User: The target is the endolytic peptidoglycan transglycosylase RlpA from Pseudomonadota, possibly just one domain of it: MHWTGWLASGLALTCGIASADAATQGPKRFSGIAAFYDTNYAGRTASGERYDPNKFTAAHRTLPFGTRLRVVDTRTKRSVVVVINDRGPFTKGRVIDLSLAAAKALRMTTRGLIKVTAIEQPAAFTTAAKPQAR

The starting design is an 83-residue minibinder: MSFKELVEELKKATLEDIKKEPKKYGKLFKEIGEALKGDDDADREYHQKSFTFKQYVKKGDDKEAEDVKKELKDFLERALAAQ

Where do they meet?

Reply: The binder lays helix 4 across a site made mostly of loops, with some help from helix 5. The target offers an aromatic stretch around Phe36, Tyr37 and Tyr41, a loop running from Asp86 to Arg94, and a small nonpolar patch at Gly112 and Leu113. All structures and binding effects here are computed, not measured.

User: What does Asp41Ile do to the binder?

Reply: Asp41, in helix 4, has no steady contact with the target, yet the swap is predicted to be harmful. Ile41 finds no partner either, although binder Val68 now rests against target Thr91. The contacts don't explain the loss.

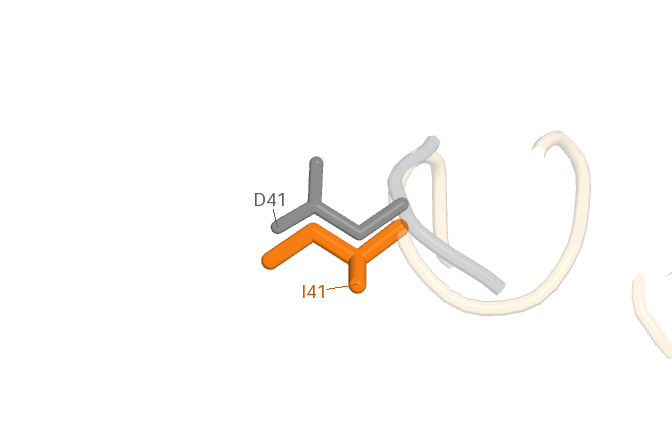
Asp41Ile, with the old side chain gray and the new one orange; target residues, blue in these close-ups, are too distant to appear here. In every panel, a dashed line is a polar contact in that particular model; some don't hold up in repeat predictions, and the text doesn't count them.

User: What about Tyr56Pro?

Reply: Binder Tyr56 lies against target Leu113. Proline here is predicted to be very harmful, leaving no reliable binding arrangement. It removes the aromatic ring and lacks the backbone NH that a helix needs, so it probably disturbs helix 4 too.

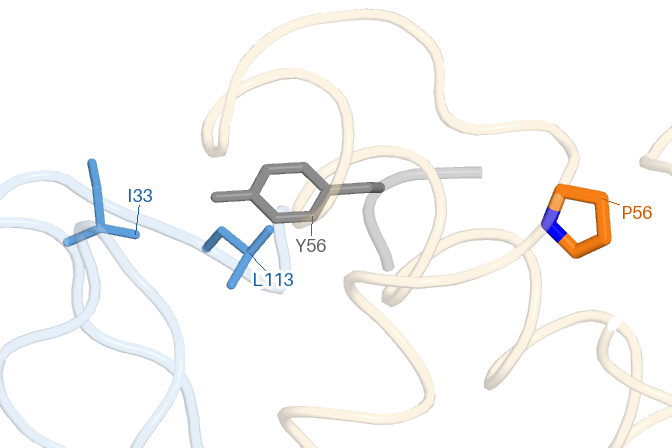
Tyr56Pro overlaid on the earlier pose, with target Ile33 and Leu113.

User: And Thr52Asp?

Reply: Binder Thr52 both touches target Arg94 and hydrogen-bonds to it. The change is predicted to be harmful. Asp52 forms a salt bridge with Arg94 and a hydrogen bond to target Thr91, but binder Arg44 loses its packing against target Asp86. The new charge pair may not repay the cost of taking a carboxylate out of water.

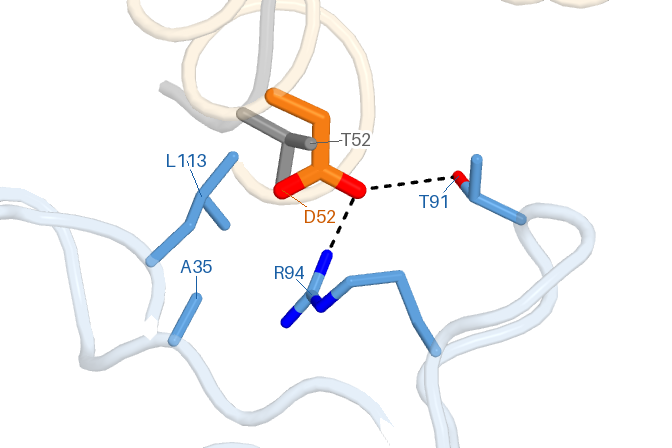
Thr52Asp among target Ala35, Thr91, Arg94 and Leu113.

User: How does Gln48His fare?

Reply: Binder Gln48 hydrogen-bonds to the backbone of target Arg87. Histidine is predicted to be strongly harmful. It gives up that bond, instead touching target Tyr37 and Asp97 and hydrogen-bonding to Asp97, while its backbone bonds to target Arg94. Glutamine's reach to the loop backbone seems worth more than these replacements.

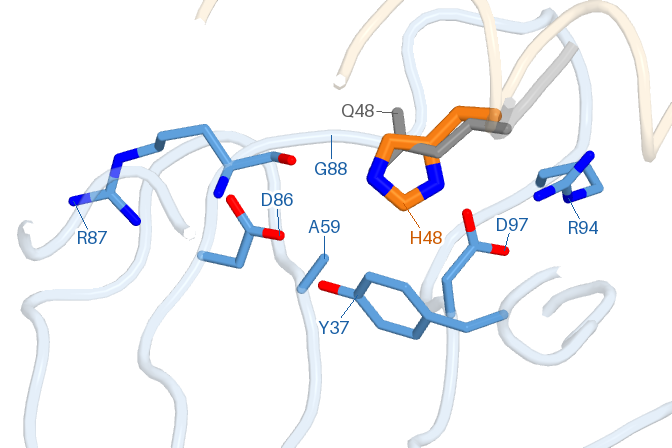
Gln48His with target Tyr37, Arg87, Arg94 and Asp97.

User: What happens with Gln55His?

Reply: Binder Gln55 sits against target Gly112 and Leu113. This variant is predicted to be very harmful. His55 keeps only Gly112, and binder Arg44 stops packing against target Asp86. A rigid ring may fit this patch less well than a flexible chain.

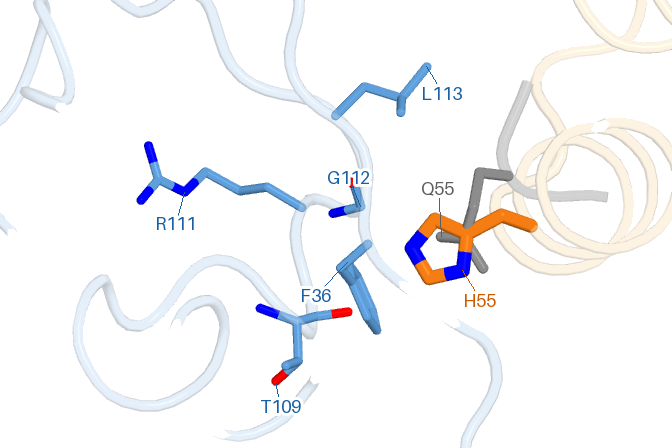
Gln55His near target Phe36, Gly112 and Leu113.

User: What about His47Met + Gln48Asn?

Reply: Binder His47 rests on target Tyr41, and Gln48 bonds to the target's Arg87 backbone. Together the swaps are predicted to be severely harmful, and the binder has no dependable placement. Asparagine may be too short for that bond, but this variant alone cannot assign blame.

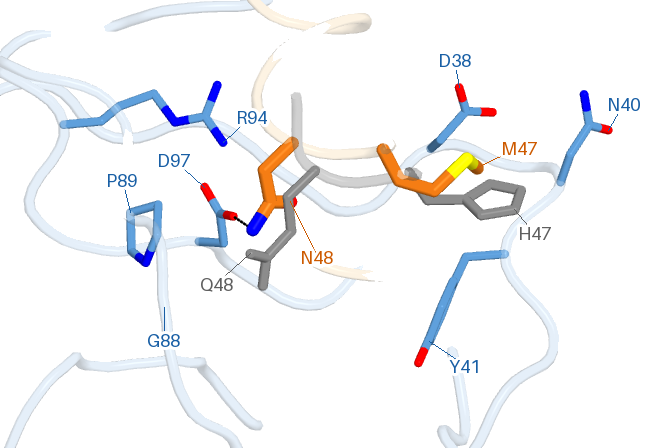
His47Met + Gln48Asn, with target Asp38, Tyr41, Pro89 and Arg94.

User: And His47Met by itself?

Reply: His47's partner is target Tyr41. On its own, methionine is predicted to be helpful, and this variant becomes the running best. Met47 keeps Tyr41 and adds target Tyr37 and Asp38, while binder Val68 settles against target Thr91. A flexible, nonpolar chain probably follows the aromatic surface better. This also points to Gln48Asn as the trouble in the preceding pair.

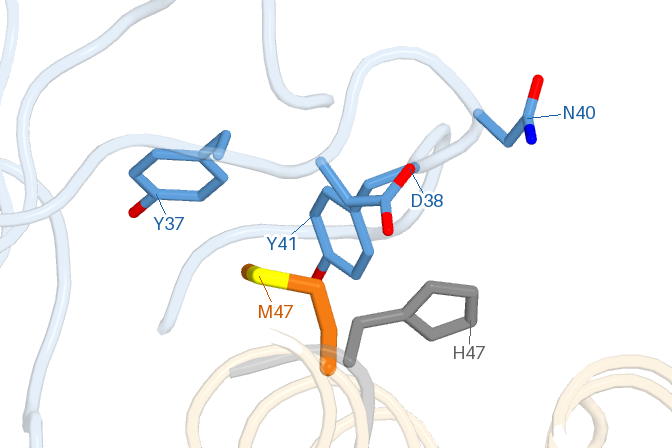
His47Met beside target Tyr37, Asp38 and Tyr41.

User: With Met47 in place, what does Asp41Ile do?

Reply: Binder Asp41 still has no steady partner, and the swap is again predicted to be harmful. Ile41 makes no lasting contact, and binder Arg44 loses its packing on target Asp86. The effect may be indirect, since aspartate often stabilizes the start of a helix.

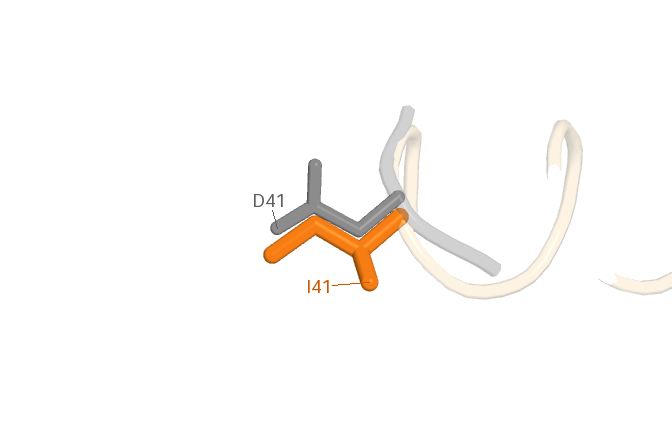
Asp41Ile, with no target residue near enough to draw.

User: What about Arg44Asn in the binder?

Reply: Binder Arg44 forms a salt bridge with target Asp86, packs against it and Ala46, and hydrogen-bonds to the backbone of the target's own Arg44. Replacing it is predicted to be highly harmful. The binder docks differently, with Asn44 bonding to target Ser79. A short, neutral side chain apparently cannot hold the original anchor point.

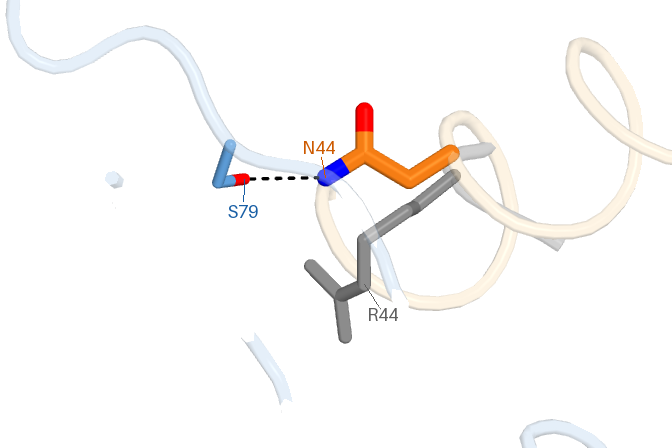
Binder Arg44Asn with target Ser79, the old binder overlaid on the variant's pose.

User: How does Tyr56Ala + Glu71Asn fare?

Reply: Binder Tyr56 covers target Leu113, while Glu71, in helix 5, touches target Thr91 and bonds to the backbone of target Lys92. The pair is predicted to be very harmful, and no trustworthy pose emerges. Both side chains get shorter and could lose their partners, so neither can be singled out.

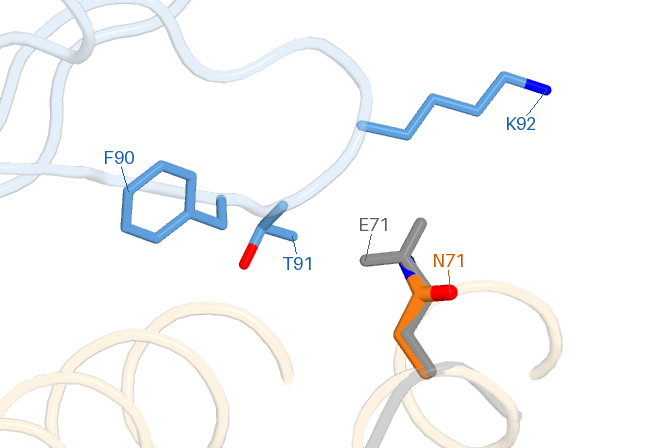
Glu71Asn overlaid on the earlier pose, with target Phe90, Thr91 and Lys92.

User: And Met47Arg + Lys59Asp?

Reply: Binder Met47 lies along target Tyr37, Asp38 and Tyr41, and Lys59 only grazes target Arg111 and Leu113. This combination is predicted to be strongly harmful, with the binder's position left uncertain. Nearby opposite charges, target Asp38 and Arg111, don't rescue it. Putting a charge in place of Met47 may be costly, though Asp59 could contribute.

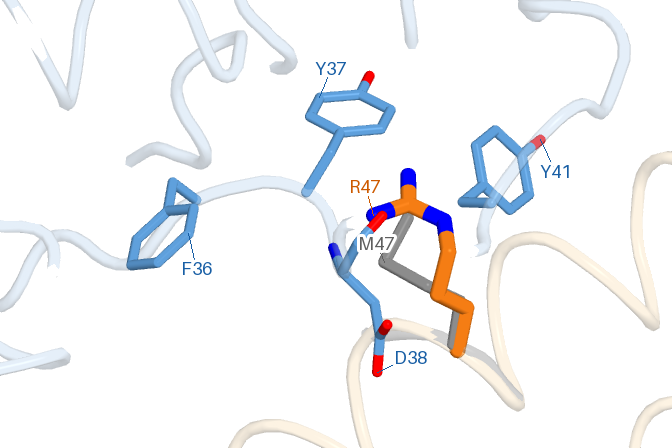
Met47Arg overlaid on the earlier pose, with target Phe36, Tyr37, Asp38 and Tyr41.

User: What comes of Arg44Tyr + Tyr56Gln?

Reply: Binder Arg44 holds the salt bridge to target Asp86, and Tyr56 leans on target Leu113. Changing both is predicted to be severely harmful, with no convincing complex. Tyrosine cannot form that salt bridge and glutamine offers less nonpolar surface, so either loss could be responsible.

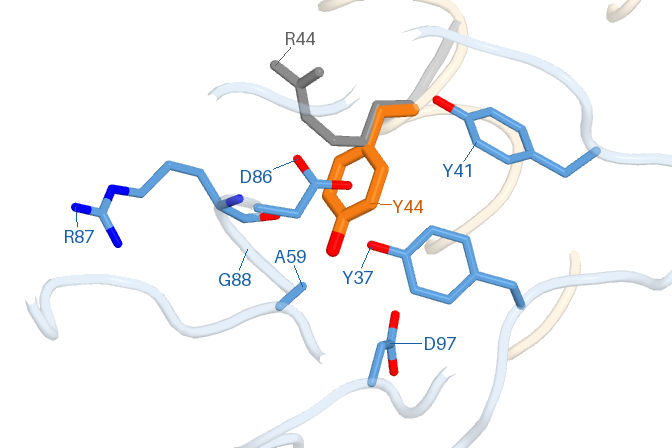
Arg44Tyr overlaid on the earlier pose, with target Tyr37, Tyr41, Asp86 and Arg87.

User: What about Thr52Glu?

Reply: In the running best, binder Thr52 touches target Thr91 and Arg94 and hydrogen-bonds to the latter. Glutamate is predicted to be very harmful, and no clear binding mode remains. Taken with Thr52Asp, this suggests the spot suits a small, neutral side chain better than an acid, despite the neighboring arginine.

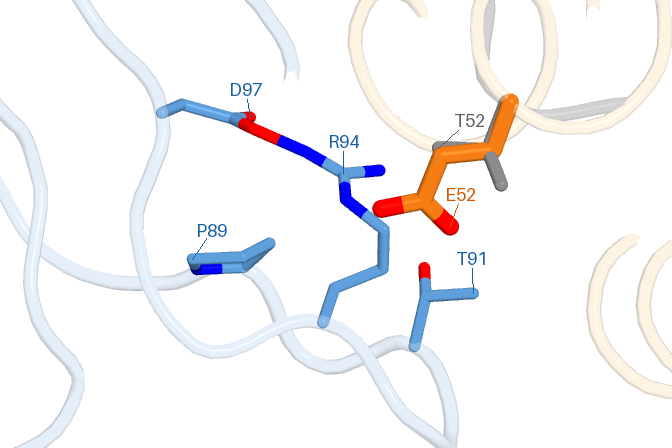
Thr52Glu overlaid on the earlier pose, with target Pro89, Thr91, Arg94 and Asp97.

User: And Thr52Glu + Glu71Tyr?

Reply: Both original residues touch target Thr91, with Thr52 also bonding to target Arg94 and Glu71 to the target's Lys92 backbone. The pair is predicted to be highly harmful. The binder shifts to another pose, where Glu52 meets target Lys55 and Phe56, and Tyr71 brushes target Arg68 and Ala123. Thr52Glu is damaging alone, so this says little about Tyr71.

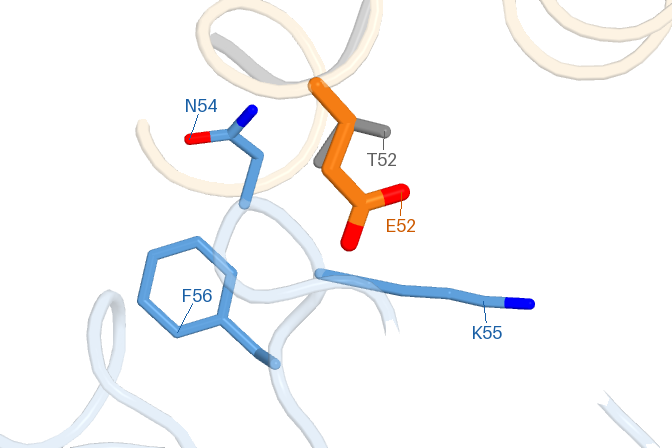
Thr52Glu with target Asn54, Lys55 and Phe56, the old binder overlaid on the variant's pose.

User: What does Val68Asn do?

Reply: Binder Val68, in helix 5, rests against target Thr91. Asparagine is predicted to be harmful. It scarcely reaches Thr91, and binder Glu71 also stops packing there, although the backbone of binder Gln48 gains a bond to target Arg94. Valine's nonpolar surface probably helps seat helix 5 on this loop.

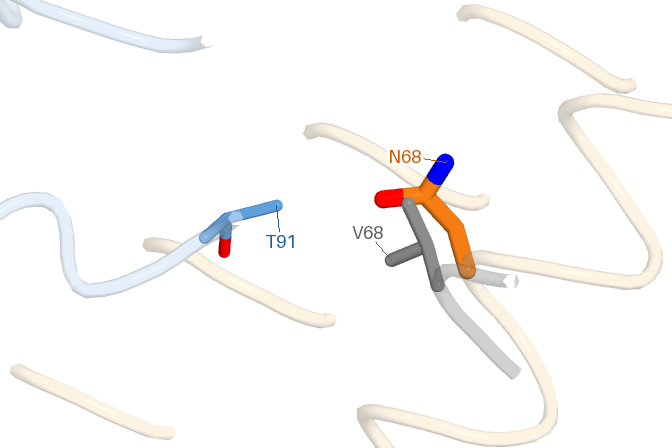
Val68Asn next to target Thr91.

User: How about Gln48Asp?

Reply: Binder Gln48 bonds to the target's Arg87 backbone and touches target Pro89. The swap is predicted to be harmful. Asp48 keeps Pro89 and gains a hydrogen bond to target Thr91 and a salt bridge with target Arg94, but it loses the Arg87 bond and sits near the like charge of target Asp97. Other contacts shuffle, with binder Arg44 trading its packing on target Ala46 and Asp86 for Tyr41. The lost bond and the repulsion plausibly outweigh the gains.

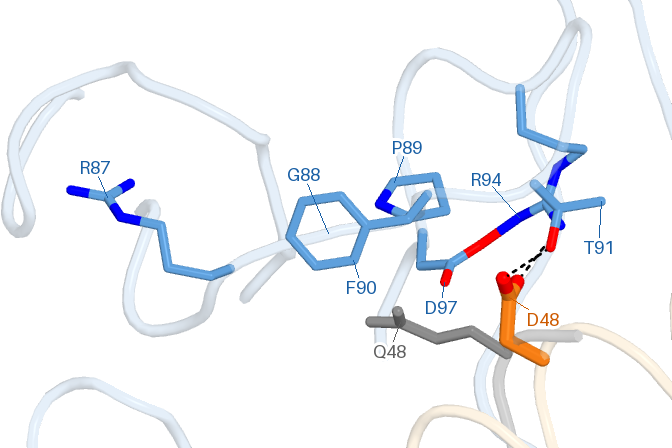
Gln48Asp among target Arg87, Pro89, Thr91, Arg94 and Asp97.

User: And Gln55Val?

Reply: Binder Gln55 spans target Gly112 and Leu113. Valine is predicted to be very harmful, leaving the binder without a credible pose. It is short and branches next to the backbone, so it may both fall short of the patch and sit poorly in the helix.

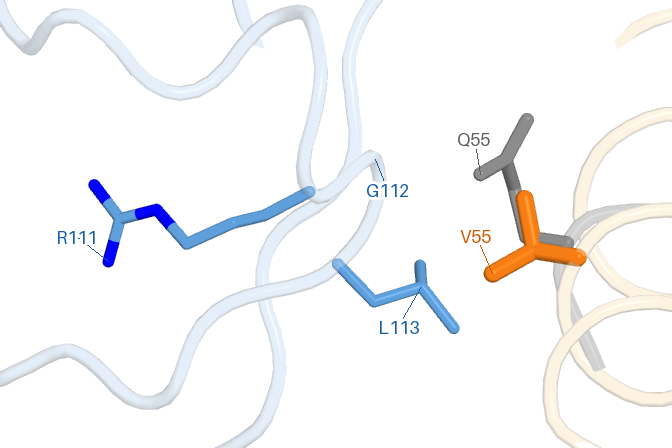
Gln55Val with target Arg111, Gly112 and Leu113.

User: What about Asp40Asn + Gln55Leu?

Reply: Binder Asp40 packs against target Arg44 and forms a salt bridge with it, while Gln55 lies on target Gly112 and Leu113. The pair is predicted to be helpful and becomes the running best. Asn40 only skims that arginine, Leu55 keeps both its partners, and binder Phe51 exchanges target Ala35 for Tyr37. Leucine plausibly suits the nonpolar patch, with more reach than valine and a better shape than histidine. Neither swap appears alone, however, so the credit stays shared.

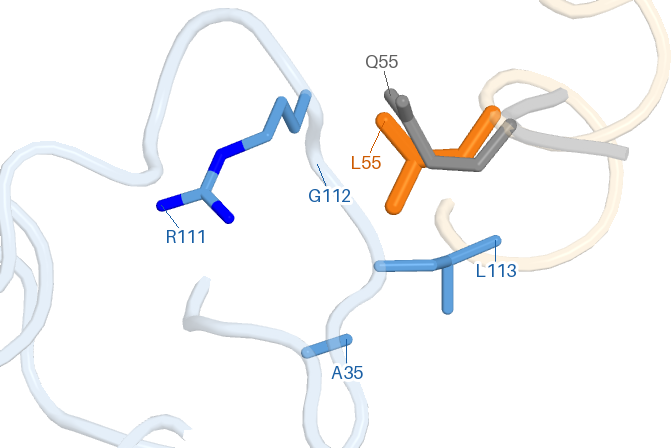
Gln55Leu with target Ala35, Arg111, Gly112 and Leu113.

User: What happens with Phe51Tyr?

Reply: Binder Phe51 nestles against target Phe36, Tyr37 and Asp38. Adding a hydroxyl is predicted to be strongly harmful. Of those partners Tyr51 keeps only Phe36, and it bonds to the backbone of target Thr109, while binder Thr52 loses its packing on target Arg94. Accommodating the hydroxyl probably pulls the ring out of its seat.

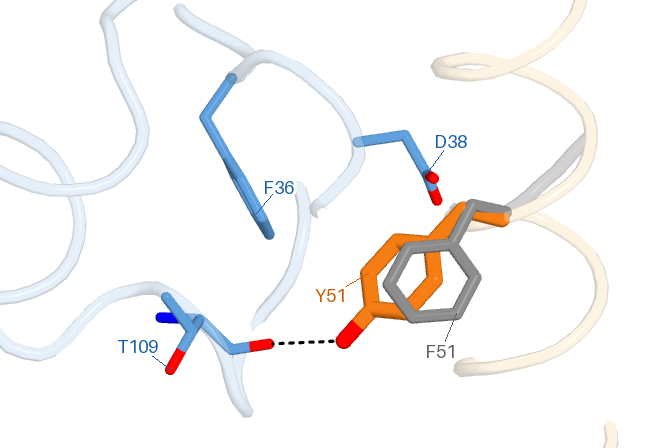
Phe51Tyr with target Phe36, Asp38 and Thr109, the old binder overlaid on the variant's pose.

User: Which design is best overall?

Reply: The one carrying Asp40Asn + His47Met + Gln55Leu. It is predicted to be far better than the start, with a confidently modelled interface.

Its sequence is: MSFKELVEELKKATLEDIKKEPKKYGKLFKEIGEALKGDNDADREYMQKSFTFKLYVKKGDDKEAEDVKKELKDFLERALAAQ

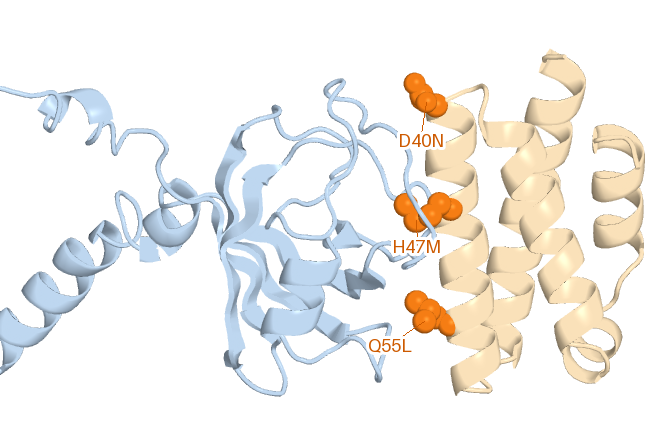
The whole final complex, with the target pale blue, the binder pale orange and the side chains that differ from the start as orange spheres.

User: So what does this target want from a binder?

Reply: The predictions favor a helix that combines precise polar anchors with nonpolar packing. The anchors are binder Arg44, long and positive to pair with target Asp86; Gln48, a neutral amide that reaches the target's Arg87 backbone; and Thr52, a small hydroxyl-bearing residue at target Arg94. Binder Lys49 also bonds to the target's Phe90 backbone, though no variant tests it.

For packing, they favor flexible Met47 and an unsubstituted Phe51 ring along the target's stretch from Phe36 to Tyr41. Binder Leu55, Tyr56 and Lys59 gather around target Leu113, with leucine supported only in combination with Asn40. In helix 5, Glu71 rests on target Thr91, and valine does better than asparagine at position 68.

On the binder, the predictions argue against acids at 48 or 52, even when they gain a salt bridge, and against histidine or asparagine at 48. They also disfavor giving up Arg44, histidine or valine at 55, proline at 56, tyrosine at 51, and isoleucine at 41, where it has nothing to pack against.